Engineer: The target is a bacterial DUF695 domain-containing protein.

Target sequence: MPEHALIAHFKLSDAGFGTPAERQDFMSLEPKLEAALKASGVGLFDGNEFGDGECVWYMYGPDADALFRVAEPIIREGRPRPGSFVVKRRGAPGDPEAKEETVQL

Starting minibinder sequence: GLSPATRARFAANLAEALEFLGELIERYRRRFAGAAEQRFEVPFEPDPDDPGVFTLELRNFARLAPDAPEERSPNVGRVRIN

Co-folded model of the target and the binder:
Amino acid sequence: MPEHALIAHFKLSDAGFGTPAERQDFMSLEPKLEAALKASGVGLFDGNEFGDGECVWYMYGPDADALFRVAEPIIREGRPRPGSFVVKRRGAPGDPEAKEETVQL
Amino acid sequence: GLSPATRARFAANLAEALEFLGELIERYRRRFAGAAEQRFEVPFEPDPDDPGVFTLELRNFARLAPDAPEERSPNVGRVRIN
């Protein structure tokens, strides 16, 4: 069965990795996000990426809407800056039939 | 040819990424302090889709009990460096 994704893009205050405080703030939310996704059974947290002025969280499960419902409160705790957004991918990576929806934060 | 300014910027970004990596390692060591075994892998590789970008990744592996299988936790983090 094709796996969905929820990919949260947080705009950082600089064009690189963010300030140490920003990095610490996102890192401190990661265990909470991982636990929430596991406890709800909607999917898994597969890590983060810092660079190019963004912090990115990767999440996977069978239903991108369910992923967002569980993750959204924690994403909002990250106090996303203007320009931050989430991508819901409904289908496998690289599948031309997979649909993507962007939700502005 | 990369300019001296570009090489200096990359070196500075790499140094900061390594400091950040140290912080990630400490957080994951604390998070998995109860595990029977823990180890990290730290790949440093060029981005296959973006020439001039390198990715520094921290991968965490843990055996939660002496007779449990070693499991890779979710990716701890990646840093894109250019």

Analyst: All structures and binding outcomes here are computed predictions, not measurements.

Engineer: Consider R to Y at binder position 31, in helix 1, where arginine forms a salt bridge with target E34. Does it raise, lower, or preserve predicted binding?

Analyst: It roughly preserves it. Tyrosine only grazes target P31 and E34, suggesting the bridge matters little in this design. The starting sequence remains our reference until a mutant improves on it.

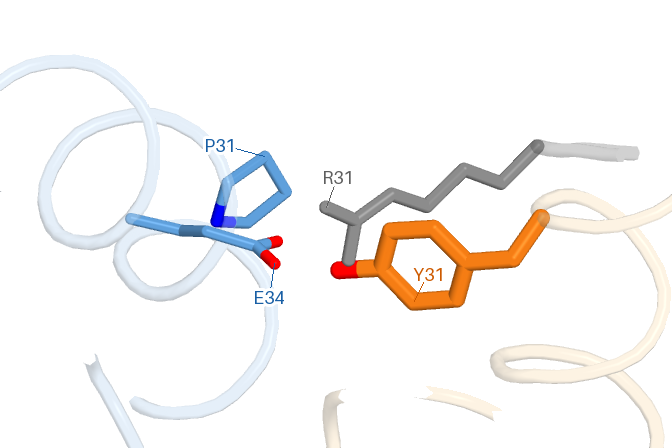
R to Y at position 31, with the old side chain gray, the new one orange, and target P31 and E34 blue. Throughout, dashed lines are the polar contacts of just the one model drawn; some don't hold up in repeat predictions, and the text doesn't count them.

Engineer: Binder R27, in helix 1, rests against target M27. After R to F at position 27, does predicted binding go down?

Analyst: No, it rises sharply. Phenylalanine lies against target M27, S28 and P31, a largely nonpolar helical patch that probably suits a ring better than a charge. Binder Y28 and R31 also gain contacts with target E30, and R31 with P31. This mutant becomes the reference.

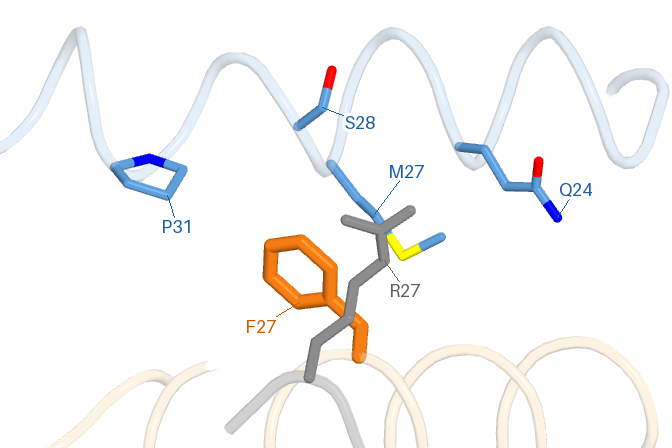
R to F at position 27, with target Q24, M27, S28 and P31.

Engineer: Binder V76, in strand 4, makes backbone hydrogen bonds with target N48 and F50 and touches E49. True or false: relative to the reference, V to K at position 76 would favor binding.

Analyst: False; it is predicted to disfavor binding. Lysine keeps only the N48 bond, and some helix packing is lost. Valine's beta-branched shape probably supports the strand pairing better.

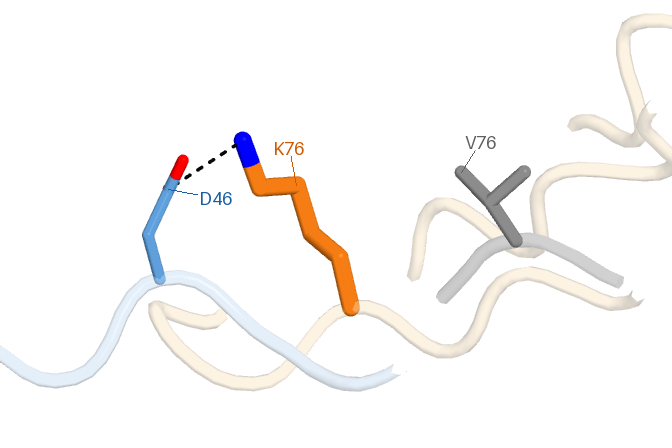
V to K at position 76, with target D46.

Engineer: Binder E23, in helix 1, forms a salt bridge with target R23. Summarise the binding consequence of E to R at position 23.

Analyst: Greatly reduced binding is predicted. The new arginine merely brushes target M27. The likely cause is replacing an attractive pair with like charges.

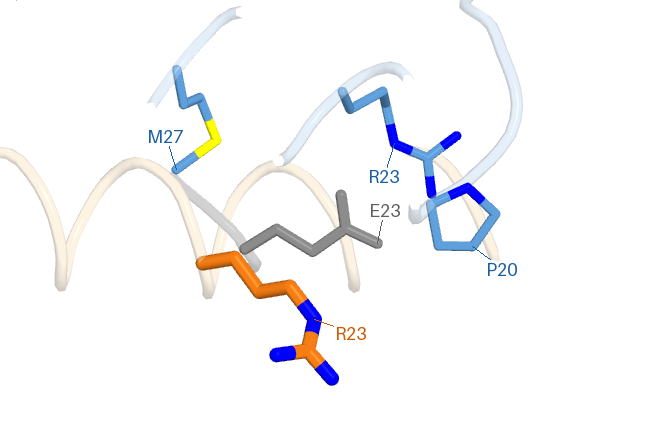
E to R at position 23, with target P20, R23 and M27.

Engineer: Binder R31 now bridges to target E30 and E34 and touches P31. Should I expect R to K at position 31 to leave binding intact, or change it?

Analyst: Expect a change for the worse. Lysine retains only the E34 bridge, and binder F27 and Y28 lose some packing. Arginine's broader charged group may span the glutamates better.

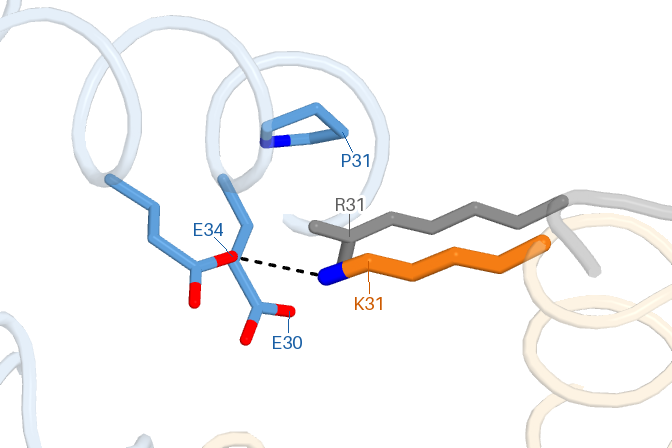
R to K at position 31, with target E30, P31 and E34.

Engineer: Binder F20, in helix 1, nestles against target F17, R23 and F50. Describe the change in predicted affinity from F to L at position 20.

Analyst: Predicted affinity holds steady. Leucine reaches the same residues, so an aromatic ring seems unnecessary. The reference keeps F20.

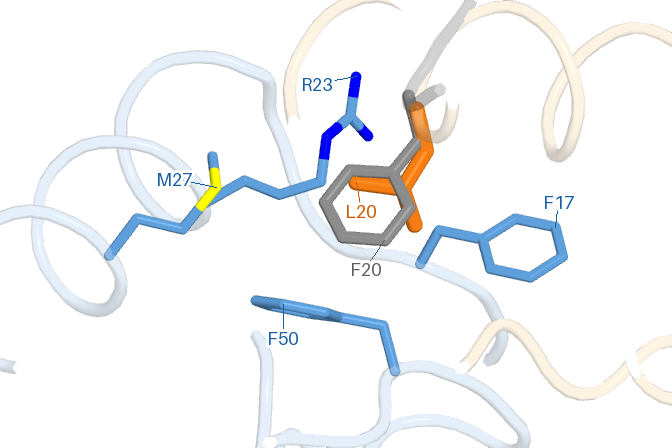
F to L at position 20, with target F17, R23, M27 and F50.

Engineer: Consider N to E at position 75, in strand 4, where asparagine hydrogen-bonds to target N48. Does it raise, lower, or preserve predicted binding?

Analyst: It lowers it. Glutamate trades that bond for a backbone bond with target G47 and sits near D46, where negative charges probably repel.

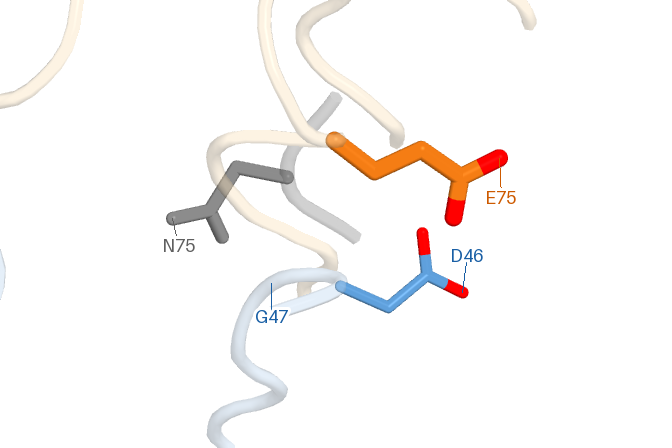
N to E at position 75, with target D46 and G47.

Engineer: Binder F27 covers target M27, S28 and P31. After F to V at position 27, does predicted binding go down?

Analyst: Yes, it drops. Valine only skims target Q24 and M27, apparently too short to cover the patch. Binder Y28 also loses target E30, and binder R31 its bridge to E34.

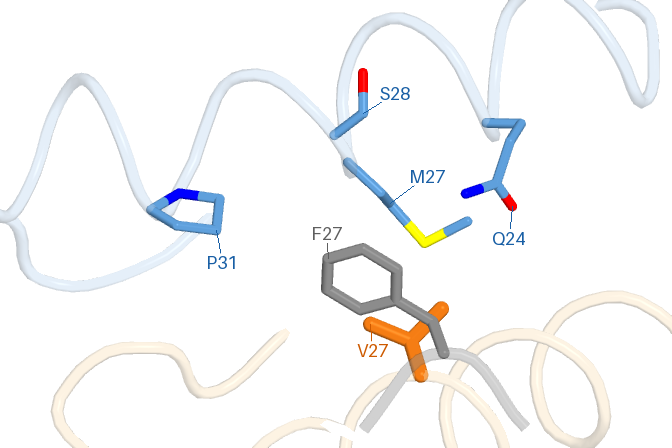
F to V at position 27, with target Q24, M27, S28 and P31.

Engineer: Binder R80, in strand 4, forms a salt bridge with target D52. True or false: R to F at position 80 would favor binding over the reference.

Analyst: False; predicted binding weakens. Phenylalanine contacts target E49 and G51 and makes a backbone bond with F50, but these apparently cannot replace the lost charge pair.

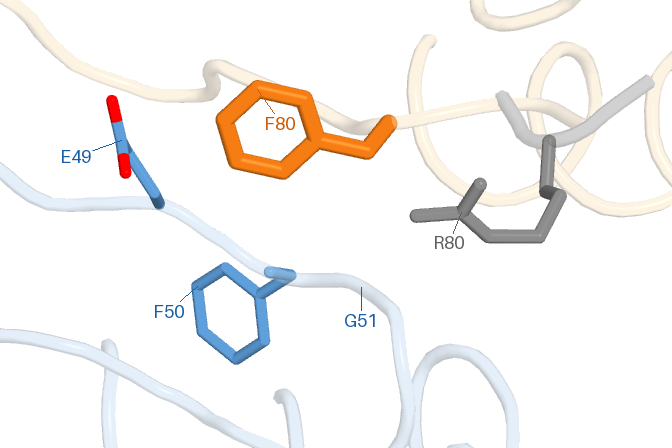
R to F at position 80, with target E49, F50 and G51.

Engineer: Return to binder F20, against target F17, R23 and F50. Summarise the binding consequence of F to W at position 20.

Analyst: Reduced binding is predicted. Tryptophan touches target R23, M27 and F50 but leaves F17, while binder F27 and Y28 lose some packing. Its bulk may nudge the helix.

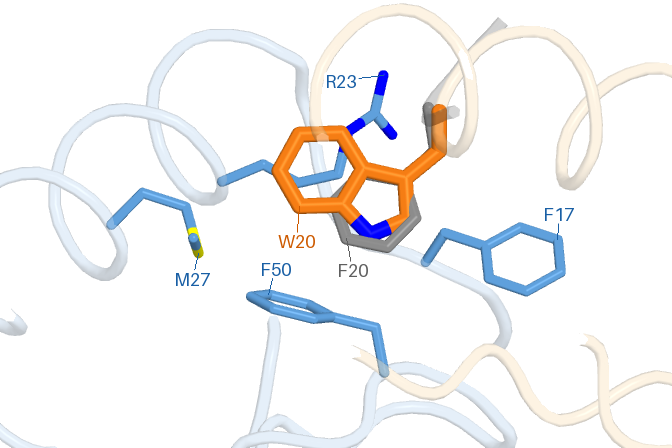
F to W at position 20, with target F17, R23, M27 and F50.

Engineer: Binder Y28, in helix 1, leans on target E30 and hydrogen-bonds to it. Should I expect Y to A at position 28 to leave binding intact, or change it?

Analyst: Expect it to stay about intact. Alanine has no lasting target contact, but new contacts elsewhere, including binder F20 with target M27, may compensate. The reference keeps Y28.

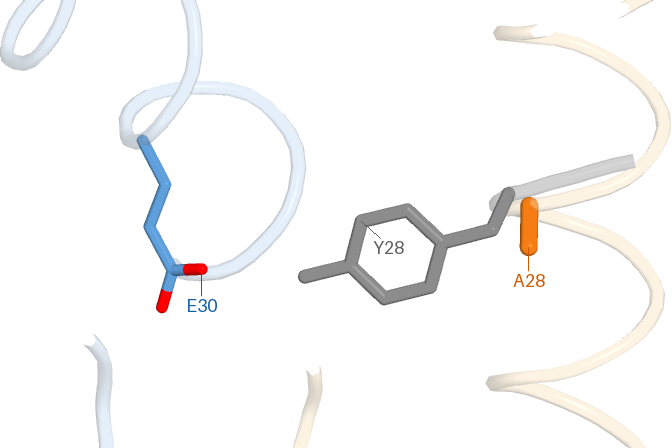
Y to A at position 28, with target E30.

Engineer: Binder V76 pairs with target N48 and F50 and touches E49. Describe the change in predicted affinity from V to L at position 76.

Analyst: Predicted affinity falls. Leucine loses the backbone bonds and only grazes target G47 and N48. Being hydrophobic seems insufficient here; branching next to the backbone may be what counts.

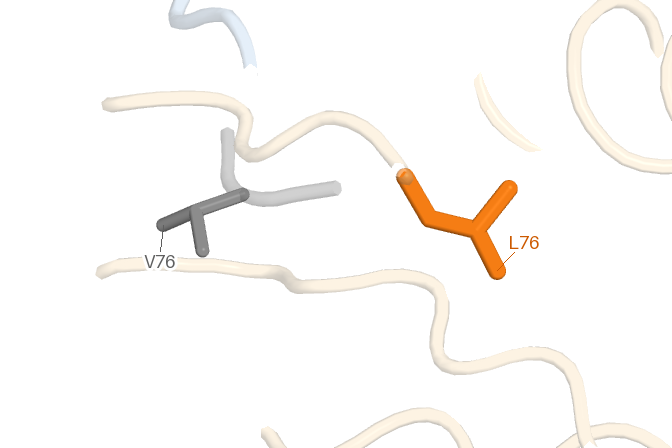
V to L at position 76, with the old binder overlaid on the new pose and no target residue near enough to draw.

Engineer: Consider F to I at position 20, replacing the ring that meets target F17, R23 and F50. Does it raise, lower, or preserve predicted binding?

Analyst: It roughly preserves it, and F20 stays. Isoleucine loses target F50 but holds F17 and R23. Leucine also held F17 while tryptophan did not, so that contact may matter more.

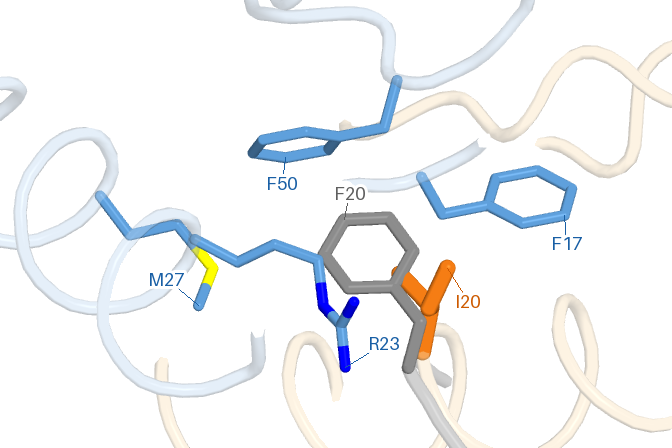
F to I at position 20, with target F17, R23, M27 and F50.

Engineer: Binder N13, in helix 1, hardly reaches target F17. After N to V at position 13, does predicted binding go down?

Analyst: Yes, it does. Valine settles against target F17, while binder Y28 loses its packing against target E30. These contacts do not clearly explain the decline.

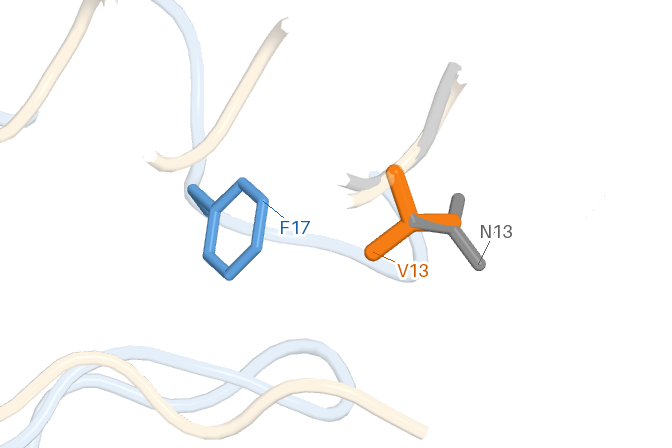
N to V at position 13, with target F17.

Engineer: Binder P74, in strand 4, lightly brushes target D46, G47 and N48. True or false: relative to the reference, P to R at position 74 would favor binding.

Analyst: True, in the prediction. Arginine lies against target D46 and forms a backbone hydrogen bond with N48. It probably helps by supplying the backbone NH that proline lacks and a positive charge beside an aspartate. This mutant becomes the reference.

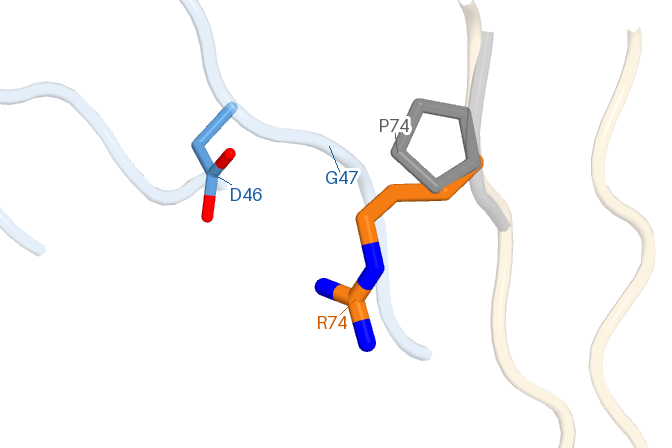
P to R at position 74, with target D46 and G47.

Engineer: Binder E19, in helix 1, forms a salt bridge with target R23. Summarise the binding consequence of E to D at position 19.

Analyst: Essentially unaltered binding is predicted. The shorter aspartate makes no persistent contact, so this bridge looks dispensable. The reference keeps E19.

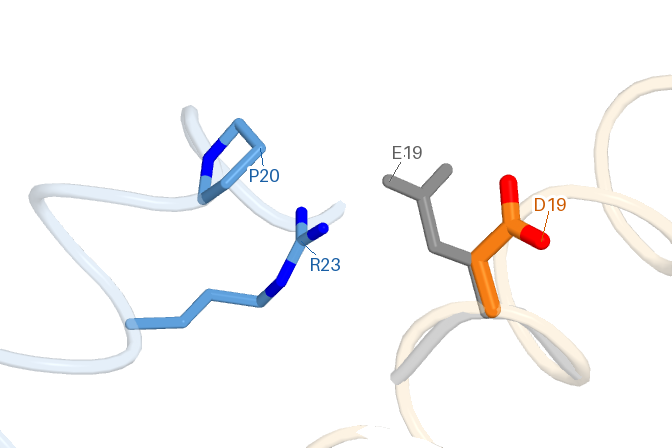
E to D at position 19, with target P20 and R23.

Engineer: Binder E23 also pairs with target R23. Should I expect E to K at position 23 to leave binding intact, or change it?

Analyst: Expect a large change for the worse. Lysine finds no stable partner, the binder shifts, and its F20 leaves target F17. As with arginine, the lost bridge and charge repulsion are the likely causes.

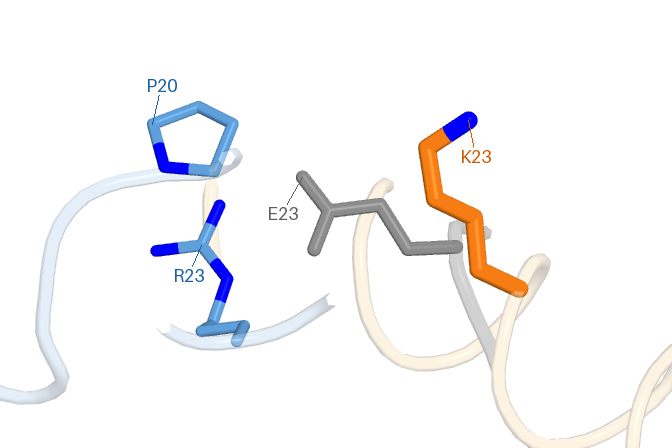
E to K at position 23, with target P20 and R23.

Engineer: Take binder V76 again, bonded to target N48 and F50 and touching E49. Describe the change in predicted affinity from V to T at position 76.

Analyst: Predicted affinity holds steady. Threonine keeps all those contacts. It is polar but beta-branched, supporting the idea that shape governs this position. V76 stays.

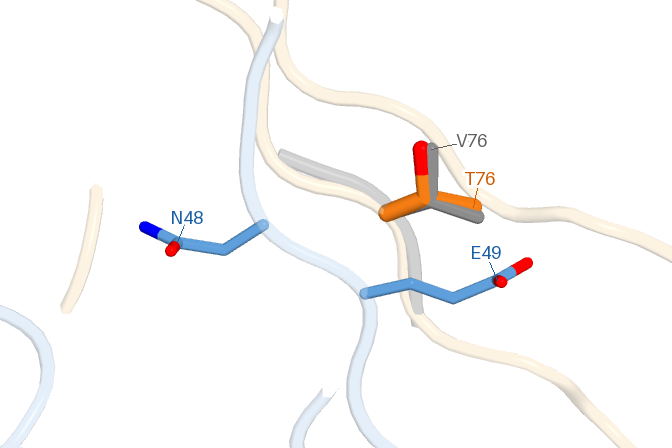
V to T at position 76, with target N48 and E49.

Engineer: Consider G to L at position 77, in strand 4, where glycine scarcely meets target F17 and F50. Does it raise, lower, or preserve predicted binding?

Analyst: It raises it. Leucine presses against both rings, probably filling a hydrophobic gap. That seems to outweigh binder E71 coming near the like-charged target E34. This mutant becomes the reference.

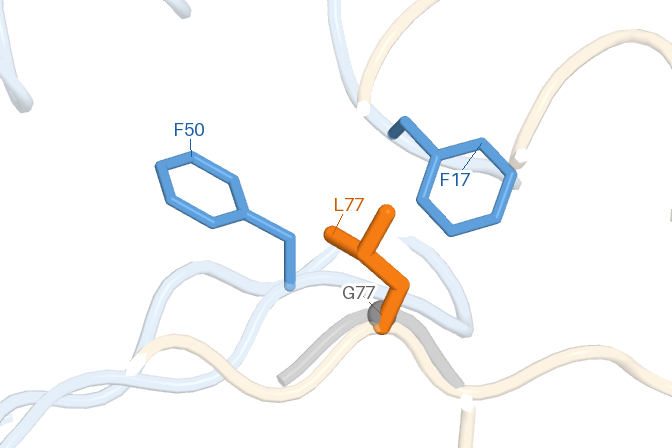
G to L at position 77, with target F17 and F50.

Engineer: Which design is best overall?

Analyst: The one combining R to F at position 27, P to R at position 74 and G to L at position 77. Its predicted binding is far better than the starting design's, and its interface is confidently modelled.

Final sequence: GLSPATRARFAANLAEALEFLGELIEFYRRRFAGAAEQRFEVPFEPDPDDPGVFTLELRNFARLAPDAPEERSRNVLRVRIN

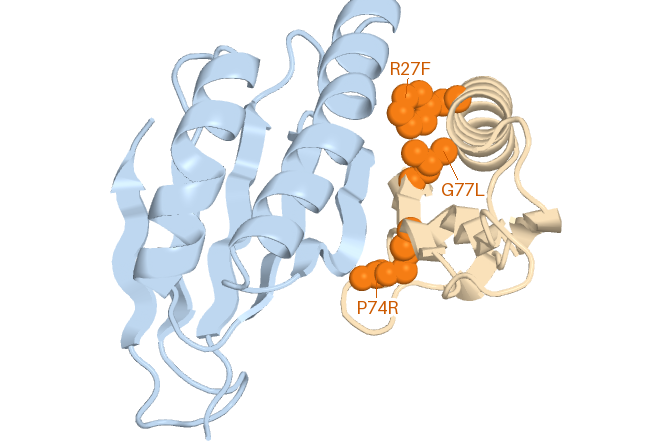
The whole final complex, with the target pale blue, the binder pale orange and the mutated side chains as orange spheres.

Engineer: What does this target want from a binder?

Analyst: The predictions favor a helix and a strand that together cover its hydrophobic surface. On the binder helix, they favor a large ring at position 27 over target M27 and P31, and phenylalanine, leucine or isoleucine at 20 against target F17. They also favor glutamate at 23 facing target R23 and, with F27 present, arginine at 31 spanning target E30 and E34.

On the binder strand, they favor backbone pairing with target N48 and F50, supported by valine or threonine at 76. Leucine at 77 covers target F17 and F50, while arginines at 74 and 80 meet target D46 and D52.

Above all, the predictions disfavor a positive charge at binder position 23. They also argue against tryptophan at 20, arginine or valine at 27, lysine at 31, glutamate at 75, lysine or leucine at 76, phenylalanine at 80 and valine at 13. Positions 19 and 28 appear more forgiving, each tolerating a smaller side chain.